Changes to a minibinder against a HigA family antidote protein

The starting design was a helical minibinder of 63 residues, with its second and third helices laid against a HigA family addiction module antidote protein from Alphaproteobacteria. All structures were predicted, and every effect on binding was computed from them rather than measured.

Target sequence: MSEHTTDNPSCIHPGILLLEEFLKPLGISQNRLARDIDVPVSRIAAIVAGQRAITADTAMRLSAYFDTKPELWMKLQAAYEIAVLRTGDWPRIEARIRPYEPVDEPQPARREGEAQMPQVDDFRVTAVS

Starting design: HLSAEEQKEIIFREYVALLPEFPPETAETILEIMEFRKRKVPDPKILLEAIATLFDIYRKAMQ

A model of the two together, with the target as the first chain:
């Protein structure tokens, strides 16, 4: 089964890769994996089904077992989470974000050129700088 | 006449040549998984099937 439970082919849950690229080719059952890395089999089943994230704890256990870097699993998980957002609500959310802009420090009192003589209405600025 | 290790190396190199079709971060991830597979899977036929599956997964994700 090449597709996983998300129904979105652009979102690759790391559990599908665990199943298809690690467990199946090495002939390792989910029950054996769970036993050998000391986690409940329900955790492995949920990860493989795309229902549960790979946490750092699980990534460390998988990496010790398979002799891979834990960063592999964390990168796969991070890429999945970003992909889910991008194919979902992110475009709408992004429109509400105000990107960082460098701060141009305005002069206090805001009277450059105009602050010839301060107006008496310059109630805030004469205090400040 | 090719040993299993020579066959695996040919398979590996042929698929590495396909990596530029993916974004760089994706290609790095695919390569890391390919390197694991080459180290841990002795049978070149199983290696080929696993790598081909890996590429199919990522190609579908890009469509």
């Amino acid at each position: 089964m090449s597709e996983h439970t998300t129904d979105n082919p652009s979102c690759i849950h790391p559990g599908i890769l665990l199943l298809e690229e690690f467990l199946k080719p090495l002939g390792i059952s989910q029950n054996r994996l769970a036993r050998d890395i000391d986690v409940p089999v329900s955790r492995i089943a949920a990860i493989v089904a795309g229902q549960r994230a790979i946490t750092a704890d699980t990534a460390m256990r998988l990496s010790a077992y398979f002799d891979t870097k834990p960063e592999l699993w964390m990168k796969l998980q991070a890429a999945y989470e970003i992909a889910v957002l991008r194919t979902g609500d992110w475009p709408r959310i992004e429109a509400r974000i105000r990107p960082y802009e460098p701060v141009d420090e305005p002069q206090p009192a805001r009277r450059e050129g105009e602050a010839q003589m301060p107006q008496v209405d310059d109630f805030r600025v004469t205090a400040v700088s | 006449h090719l040993s299993a290790e020579e066959q695996k190396e040919i398979i590996f190199r042929e698929y590495v040549a396909l990596l530029p079709e993916f974004p760089p971060e994706t290609a790095e991830t695919i390569l890391e998984i390919m390197e694991f597979r080459k180290r841990k899977v002795p049978d070149p036929k199983i290696l080929l099937e696993a790598i081909a599956t890996l590429f199919d997964i990522y190609r579908k994700a890009m469509q």

From the binder's second helix, Thr29 rested on target Leu76, Glu32 paired with target Lys75, Ile33 met target Glu21 and Leu72, and Phe36 sat against target Phe22, Phe66 and Thr68. Binder Arg37 formed a salt bridge with target Glu21, and binder Arg39 hydrogen bonded to the backbone of target Asp67. From the third helix, Ile46 touched target Pro25 and Leu54 met target Glu21, while Ile57, Tyr58 and Ala61 gathered around target Ile12. Each round changed the best binder so far, called the parent.

Round 1 combined Ile33 to Tyr, Phe36 to Ala and Lys60 to Leu. Ile33 had touched target Glu21 and Leu72, Phe36 had touched target Phe22, Phe66 and Thr68, and Lys60 had grazed target Pro9. The bottom line was much poorer predicted binding. The variant could not be placed reliably. Lost aromatic packing or crowding at position 33 may have contributed, but the effects could not be separated.

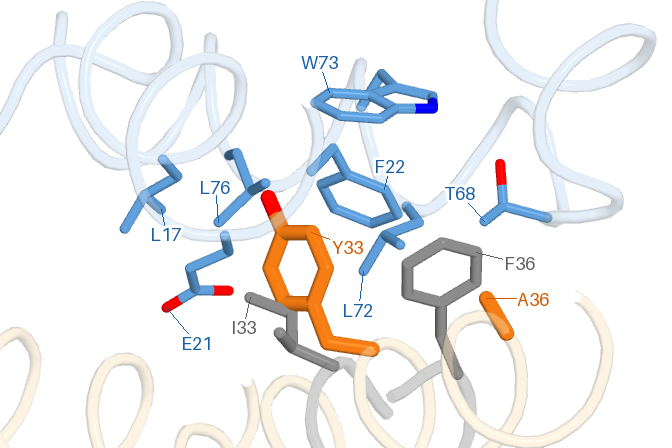
Ile33 to Tyr and Phe36 to Ala near target Glu21, Phe22 and Leu72, with old side chains gray, new ones orange and target residues blue. Here and below, any dashes link polar atoms that lie close in one sampled model; the discussion ignores those that don't recur across predictions.

Round 2 changed Ile51 to Met in the third helix, where isoleucine had just reached target Glu21. The computed verdict was inconsequential, and the parent stayed. Methionine made no lasting contact with the target, suggesting that this position contributed little.

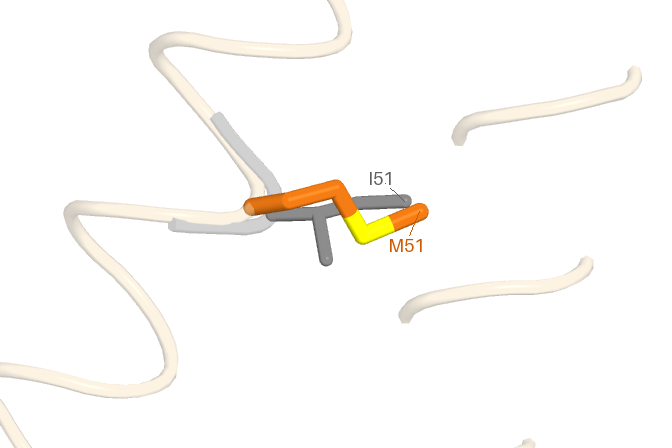
Ile51 to Met, with no target residue close enough to draw.

Round 3 changed Lys60 to Pro near the end of the third helix, where lysine had brushed target Pro9. With this change, the binder was expected to bind less tightly. Its position on the target became uncertain. Proline lacks the backbone amide hydrogen that a helix uses, so it probably disturbed the turn carrying binder Ile57 and Ala61.

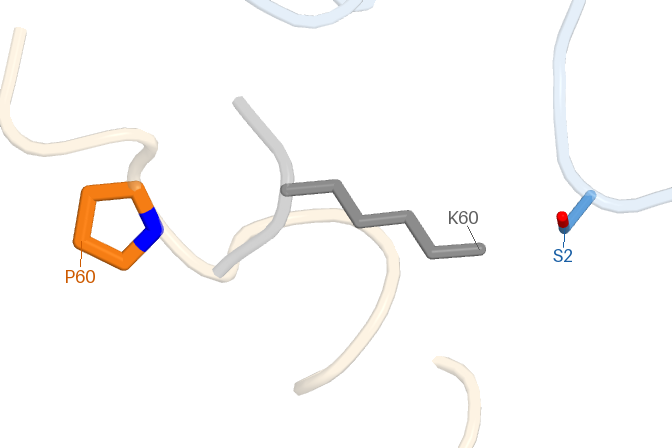
Lys60 to Pro, laid onto the parent's pose, near target Ser2.

Round 4 changed Ile57 to Glu in the third helix. Isoleucine had lain against target Ile12, Leu17 and Glu20. With glutamate in place, the target was predicted to be engaged worse than by the parent. No dependable pose emerged. A carboxylate was probably a poor match for hydrophobic neighbors and may also have been repelled by target Glu20.

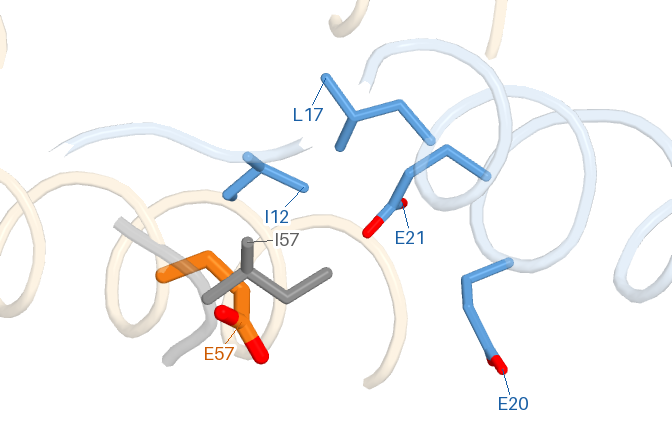
Ile57 to Glu beside target Ile12, Leu17, Glu20 and Glu21.

Round 5 changed Leu54 to Val, also in the third helix. Leucine had rested on target Glu21 and hydrogen bonded to it through the binder's backbone. By prediction, the mutant should bind less avidly than the parent. Its contacts could not be assigned with confidence. Valine is shorter and branches closer to the backbone, which may have spoiled the fit or weakened the helix.

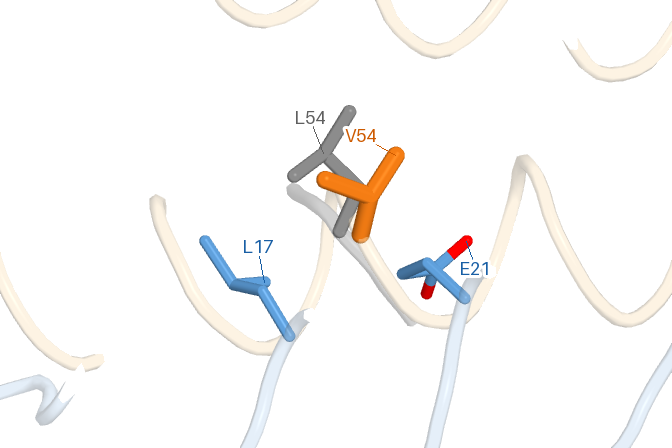
Leu54 to Val beside target Leu17 and Glu21.

Round 6 combined Leu18 to Lys, Arg37 to Tyr and Ile51 to Met. Leu18, in the first helix, had made no consistent target contact, and Ile51 had grazed target Glu21. Arg37 had leaned on target Glu21 and Pro25, forming a salt bridge with the glutamate and a hydrogen bond to its backbone. Together the changes were expected to improve binding, and the variant became the parent.

Tyr37 lay against target Glu21 and hydrogen bonded to both its side chain and its backbone, and binder Thr53 gained contact with the same residue. Neither Lys18 nor Met51 held onto the target. The salt bridge thus appeared dispensable. Met51 alone had made no difference, but the gain could not be assigned to any one change.

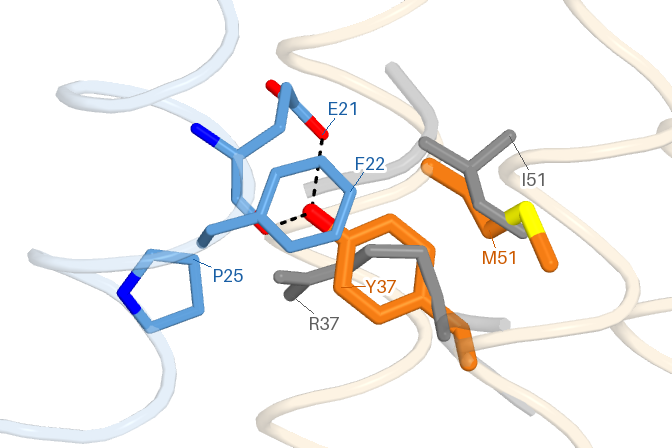
Arg37 to Tyr and Ile51 to Met, with target Glu21, Phe22 and Pro25.

Round 7 combined Phe36 to Asn, Ala61 to Glu and Met62 to Lys. In this parent Phe36 touched target Phe22, Leu26, Phe66 and Thr68, Ala61 touched target Ile12, and Met62 had no regular partner on the target. The bottom line was far poorer predicted binding, with no trustworthy pose. Placing polar groups against hydrophobic surface at positions 36 and 61 was a plausible cause, though neither change was tested alone.

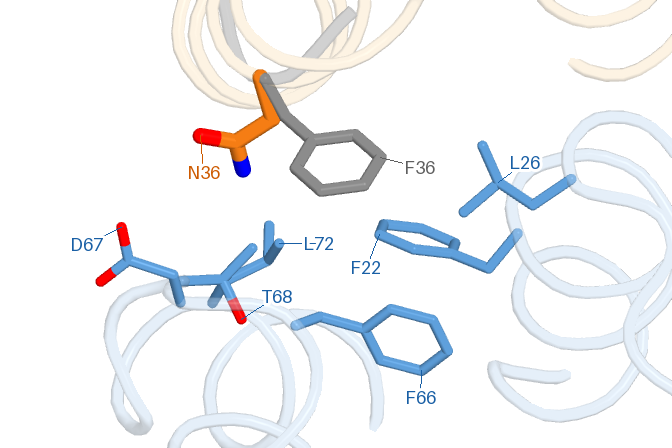
Phe36 to Asn, laid onto the parent's pose, among target Phe22, Leu26, Phe66 and Thr68.

Round 8 changed Leu54 to Phe, replacing the leucine that sat on target Glu21 and bonded to it through the backbone. The computed verdict was strongly detrimental. The binder found no reliable seat on the target. Since phenylalanine is also hydrophobic, the size and rigid shape of its ring were the likelier problem.

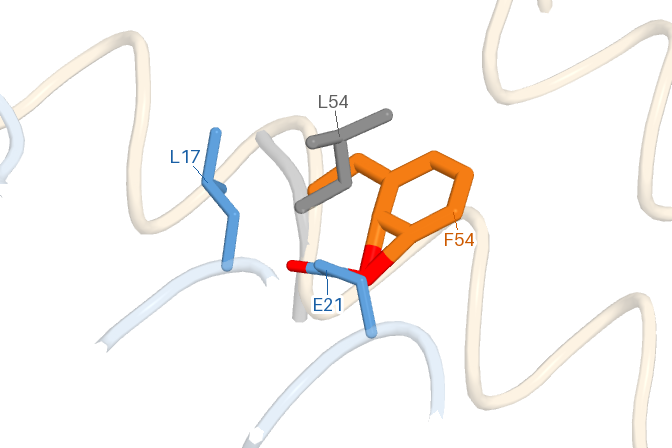
Leu54 to Phe next to target Leu17 and Glu21.

Round 9 changed Phe36 to Leu, at the ring that met target Phe22, Leu26, Phe66 and Thr68. With leucine there, the binder was expected to bind much less tightly. The arrangement of the complex became doubtful. This single change suggested that hydrophobicity was not enough, and that the target's aromatic patch needed the reach and flat face of the ring.

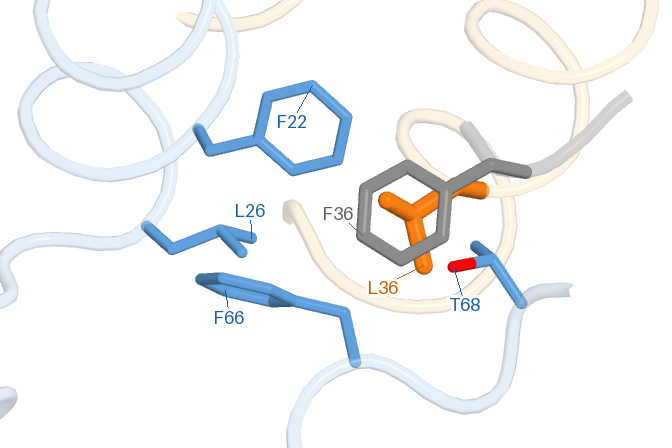
Phe36 to Leu among target Phe22, Leu26, Phe66 and Thr68.

Round 10 changed Leu48 to Asn, at a position in the third helix with no persistent target contact. With asparagine in place, the target was predicted to be engaged better than by the parent, and the change was carried forward. Asn48 made no persistent contact either, so the contacts did not explain the gain.

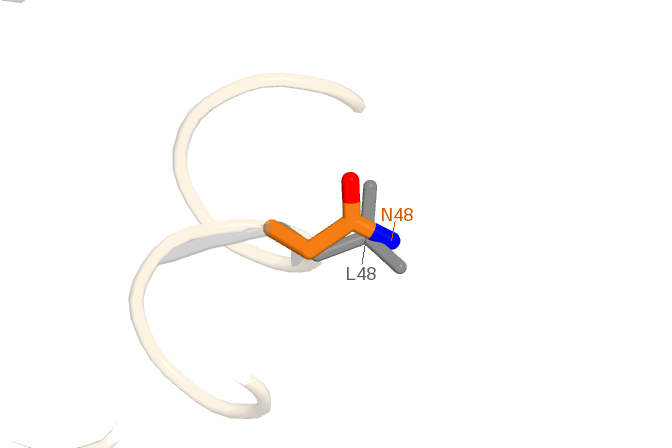
Leu48 to Asn, with no target residue near enough to show.

Round 11 changed Tyr37 to Ser in the second helix. Tyrosine had pressed against target Glu21 and hydrogen bonded to its side chain and backbone. The mutant was predicted to bind far more avidly than the parent, and took its place.

Ser37 only skimmed target Glu21. Binder Ile33 shifted from target Phe22 to Glu21, binder Thr53 moved from target Glu21 to Glu20, and binder Lys40 eased away from target Asp67. A small side chain may have let both helices settle more favorably, outweighing the lost hydrogen bonds.

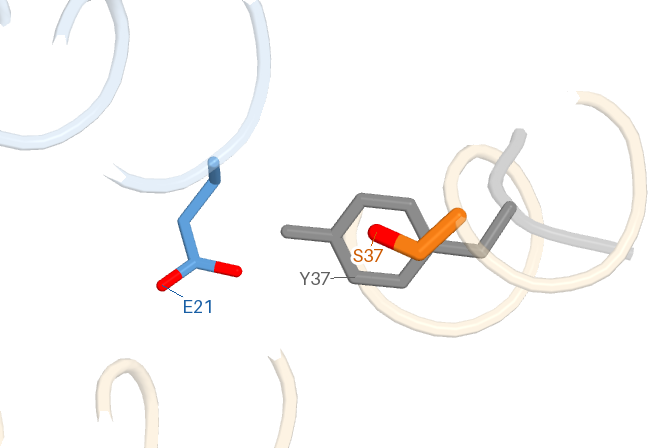
Tyr37 to Ser beside target Glu21.

Round 12 combined Pro23 to Gln, Glu32 to Arg and Thr53 to Arg. Pro23, in a loop, had grazed target Asp7. Glu32 had touched target Leu72 and paired with target Lys75, and Thr53 had rested on target Glu20. The bottom line was much poorer predicted binding. No pose could be trusted. Reversing the charge opposite target Lys75 was a likely contributor, but the other changes could have shared the cost.

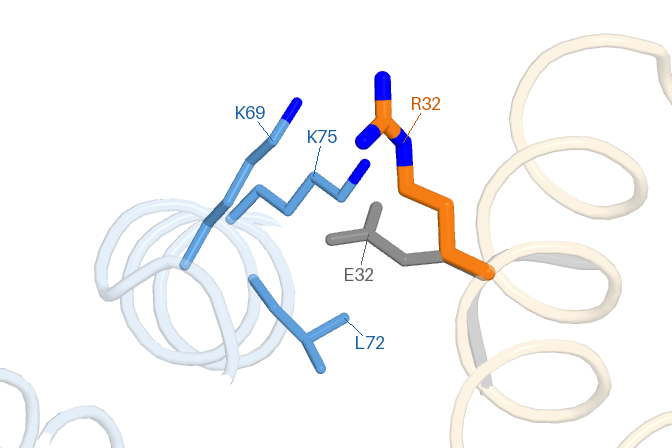
Glu32 to Arg, laid onto the parent's pose, near target Lys69, Leu72 and Lys75.

Round 13 changed Ile46 to Val early in the third helix, where isoleucine had met target Pro25. The computed verdict was inconsequential, so the parent was retained. Valine still reached target Pro25, and the extra carbon of isoleucine seemed unnecessary for that contact.

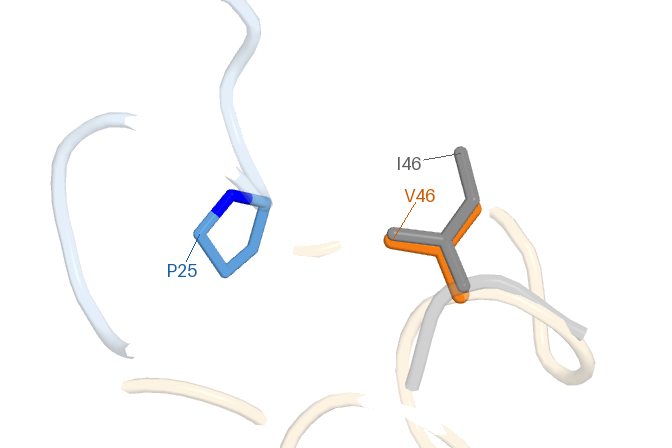
Ile46 to Val beside target Pro25.

Round 14 combined Ile33 to Pro, Phe36 to Ile and Lys40 to Gln, all in the second helix. Ile33 had touched target Glu21 and Leu72, Phe36 had covered the patch around target Phe22 and Phe66, and Lys40 had brushed target Leu26, Phe66 and Asp67. With these changes, the binder was expected to bind far less tightly. Its placement was unresolved. Proline may have distorted the helix, and losing the ring had already been costly in round 9, but the share of each remained unknown.

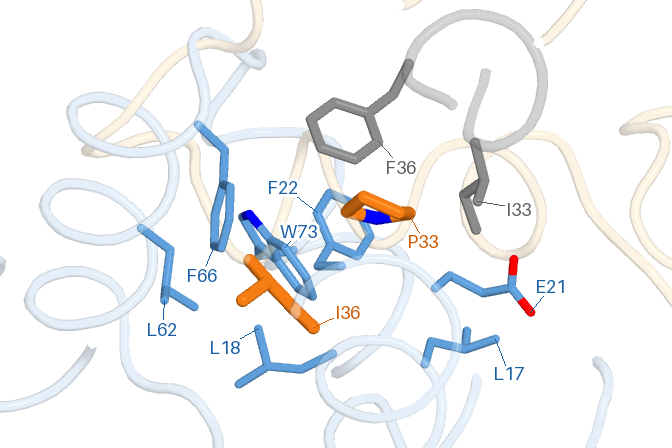
Phe36 to Ile and Ile33 to Pro, laid onto the parent's pose, near target Leu17, Glu21, Phe22 and Phe66.

Round 15 changed Leu54 to Tyr, again at the leucine lying on target Glu21. With tyrosine in place, the target was predicted to be engaged far worse than by the parent. Tyr54 kept both the packing and the backbone hydrogen bond with target Glu21 and also reached target Leu17, so the contacts alone did not explain the loss. Taken with valine and phenylalanine, the result suggested a site closely matched to leucine's shape.

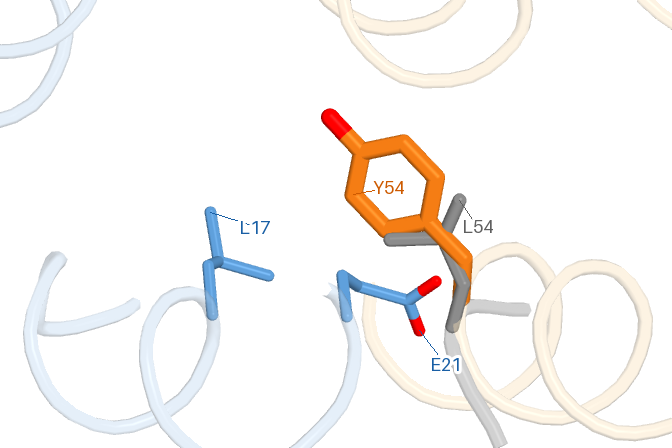
Leu54 to Tyr with target Leu17 and Glu21.

Round 16 combined Thr29 to Ser, Leu54 to Glu and Tyr58 to Trp. Thr29 had touched target Leu76, Leu54 had touched target Glu21, and Tyr58 had covered target Ile12 and Leu17. The combination was expected to weaken binding greatly.

Ser29 made only glancing contact with target Leu72, Lys75 and Leu76. Glu54 kept the leucine's contacts but brought a negative charge close to target Glu21. Trp58 kept the tyrosine's partners and added target Leu76. Elsewhere, binder Ile33 gained target Phe22, binder Ala61 formed a hydrogen bond between backbones with target Pro9, and binder Thr53 lost target Glu20. Charge repulsion may have outweighed the added contacts, though this round did not isolate it.

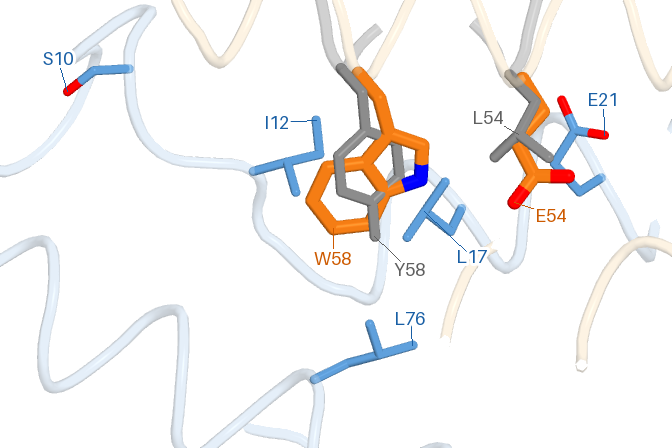
Tyr58 to Trp and Leu54 to Glu near target Ile12, Leu17, Glu21 and Leu76.

Round 17 changed Pro23 to Val in the loop that had just reached target Asp7. The mutant was predicted to bind about as the parent did, and was not kept. Valine had no stable target contact, while binder Ala61 picked up target Ser10. Neither the proline ring nor its light contact seemed essential.

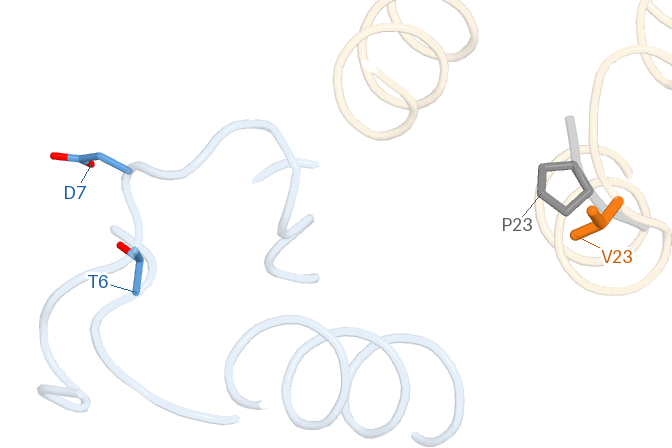
Pro23 to Val near target Thr6 and Asp7.

Round 18 changed Tyr58 to Thr in the third helix, where the ring had lain on target Ile12 and Leu17. The change was expected to weaken binding, and the parent stayed. Threonine scarcely reached target Ile12. Binder Glu32 also lost its packing against target Leu72, as did binder Thr53 against target Glu20. The short side chain probably left the hydrophobic patch poorly covered and loosened the wider fit.

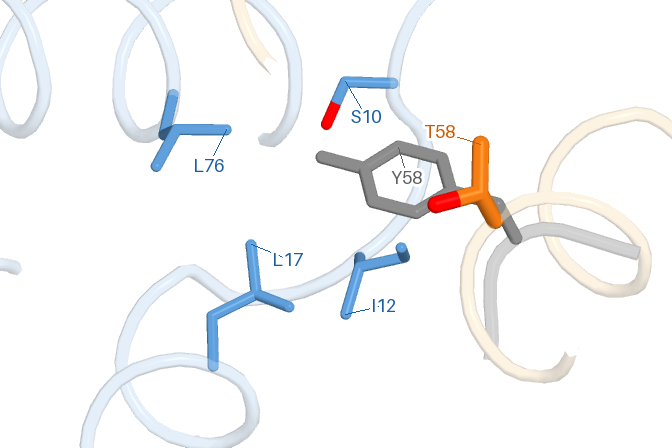
Tyr58 to Thr with target Ser10, Ile12, Leu17 and Leu76.

The best design overall came from round 11 and differed from the start by Leu18 to Lys, Arg37 to Ser, Leu48 to Asn and Ile51 to Met. Its predicted binding was far better than that of the starting design, and its interface was modelled with confidence.

Final design: HLSAEEQKEIIFREYVAKLPEFPPETAETILEIMEFSKRKVPDPKILNEAMATLFDIYRKAMQ

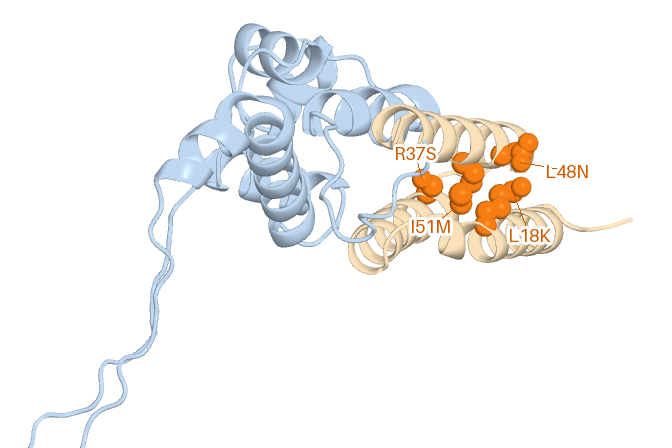
The whole final complex, with the target pale blue, the binder pale orange and the side chains that differ from the start as orange spheres.

The predictions favored a pair of helices covering the target's hydrophobic patches with closely fitted side chains. On the binder's second helix, position 36 called for phenylalanine against target Phe22, Leu26, Phe66 and Thr68. Around it, Thr29 and Ile33 covered target Leu76 and Leu72, Glu32 complemented target Lys75, and Arg39 bonded to the backbone of target Asp67, although none of these was varied alone. At position 37, small serine was strongly preferred to tyrosine, and the original salt bridge was not needed.

On the third helix, the predictions favored leucine at 54 against target Glu21, and hydrophobic Ile57 and aromatic Tyr58 over target Ile12 and Leu17. Either isoleucine or valine served at 46, which shared target Pro25 with binder Ala50. Thr53 on target Glu20 and Ala61 on target Ile12 completed that face. Off the interface, asparagine was preferred to leucine at 48, for reasons that remained unclear.

The predictions argued against removing the rings at binder positions 36 and 58, shortening or enlarging Leu54, and putting proline into the contacting helices. They also disfavored acidic side chains facing target Glu20 and Glu21 and, less certainly, a positive charge facing target Lys75. Fit appeared to matter more to this target than added contacts.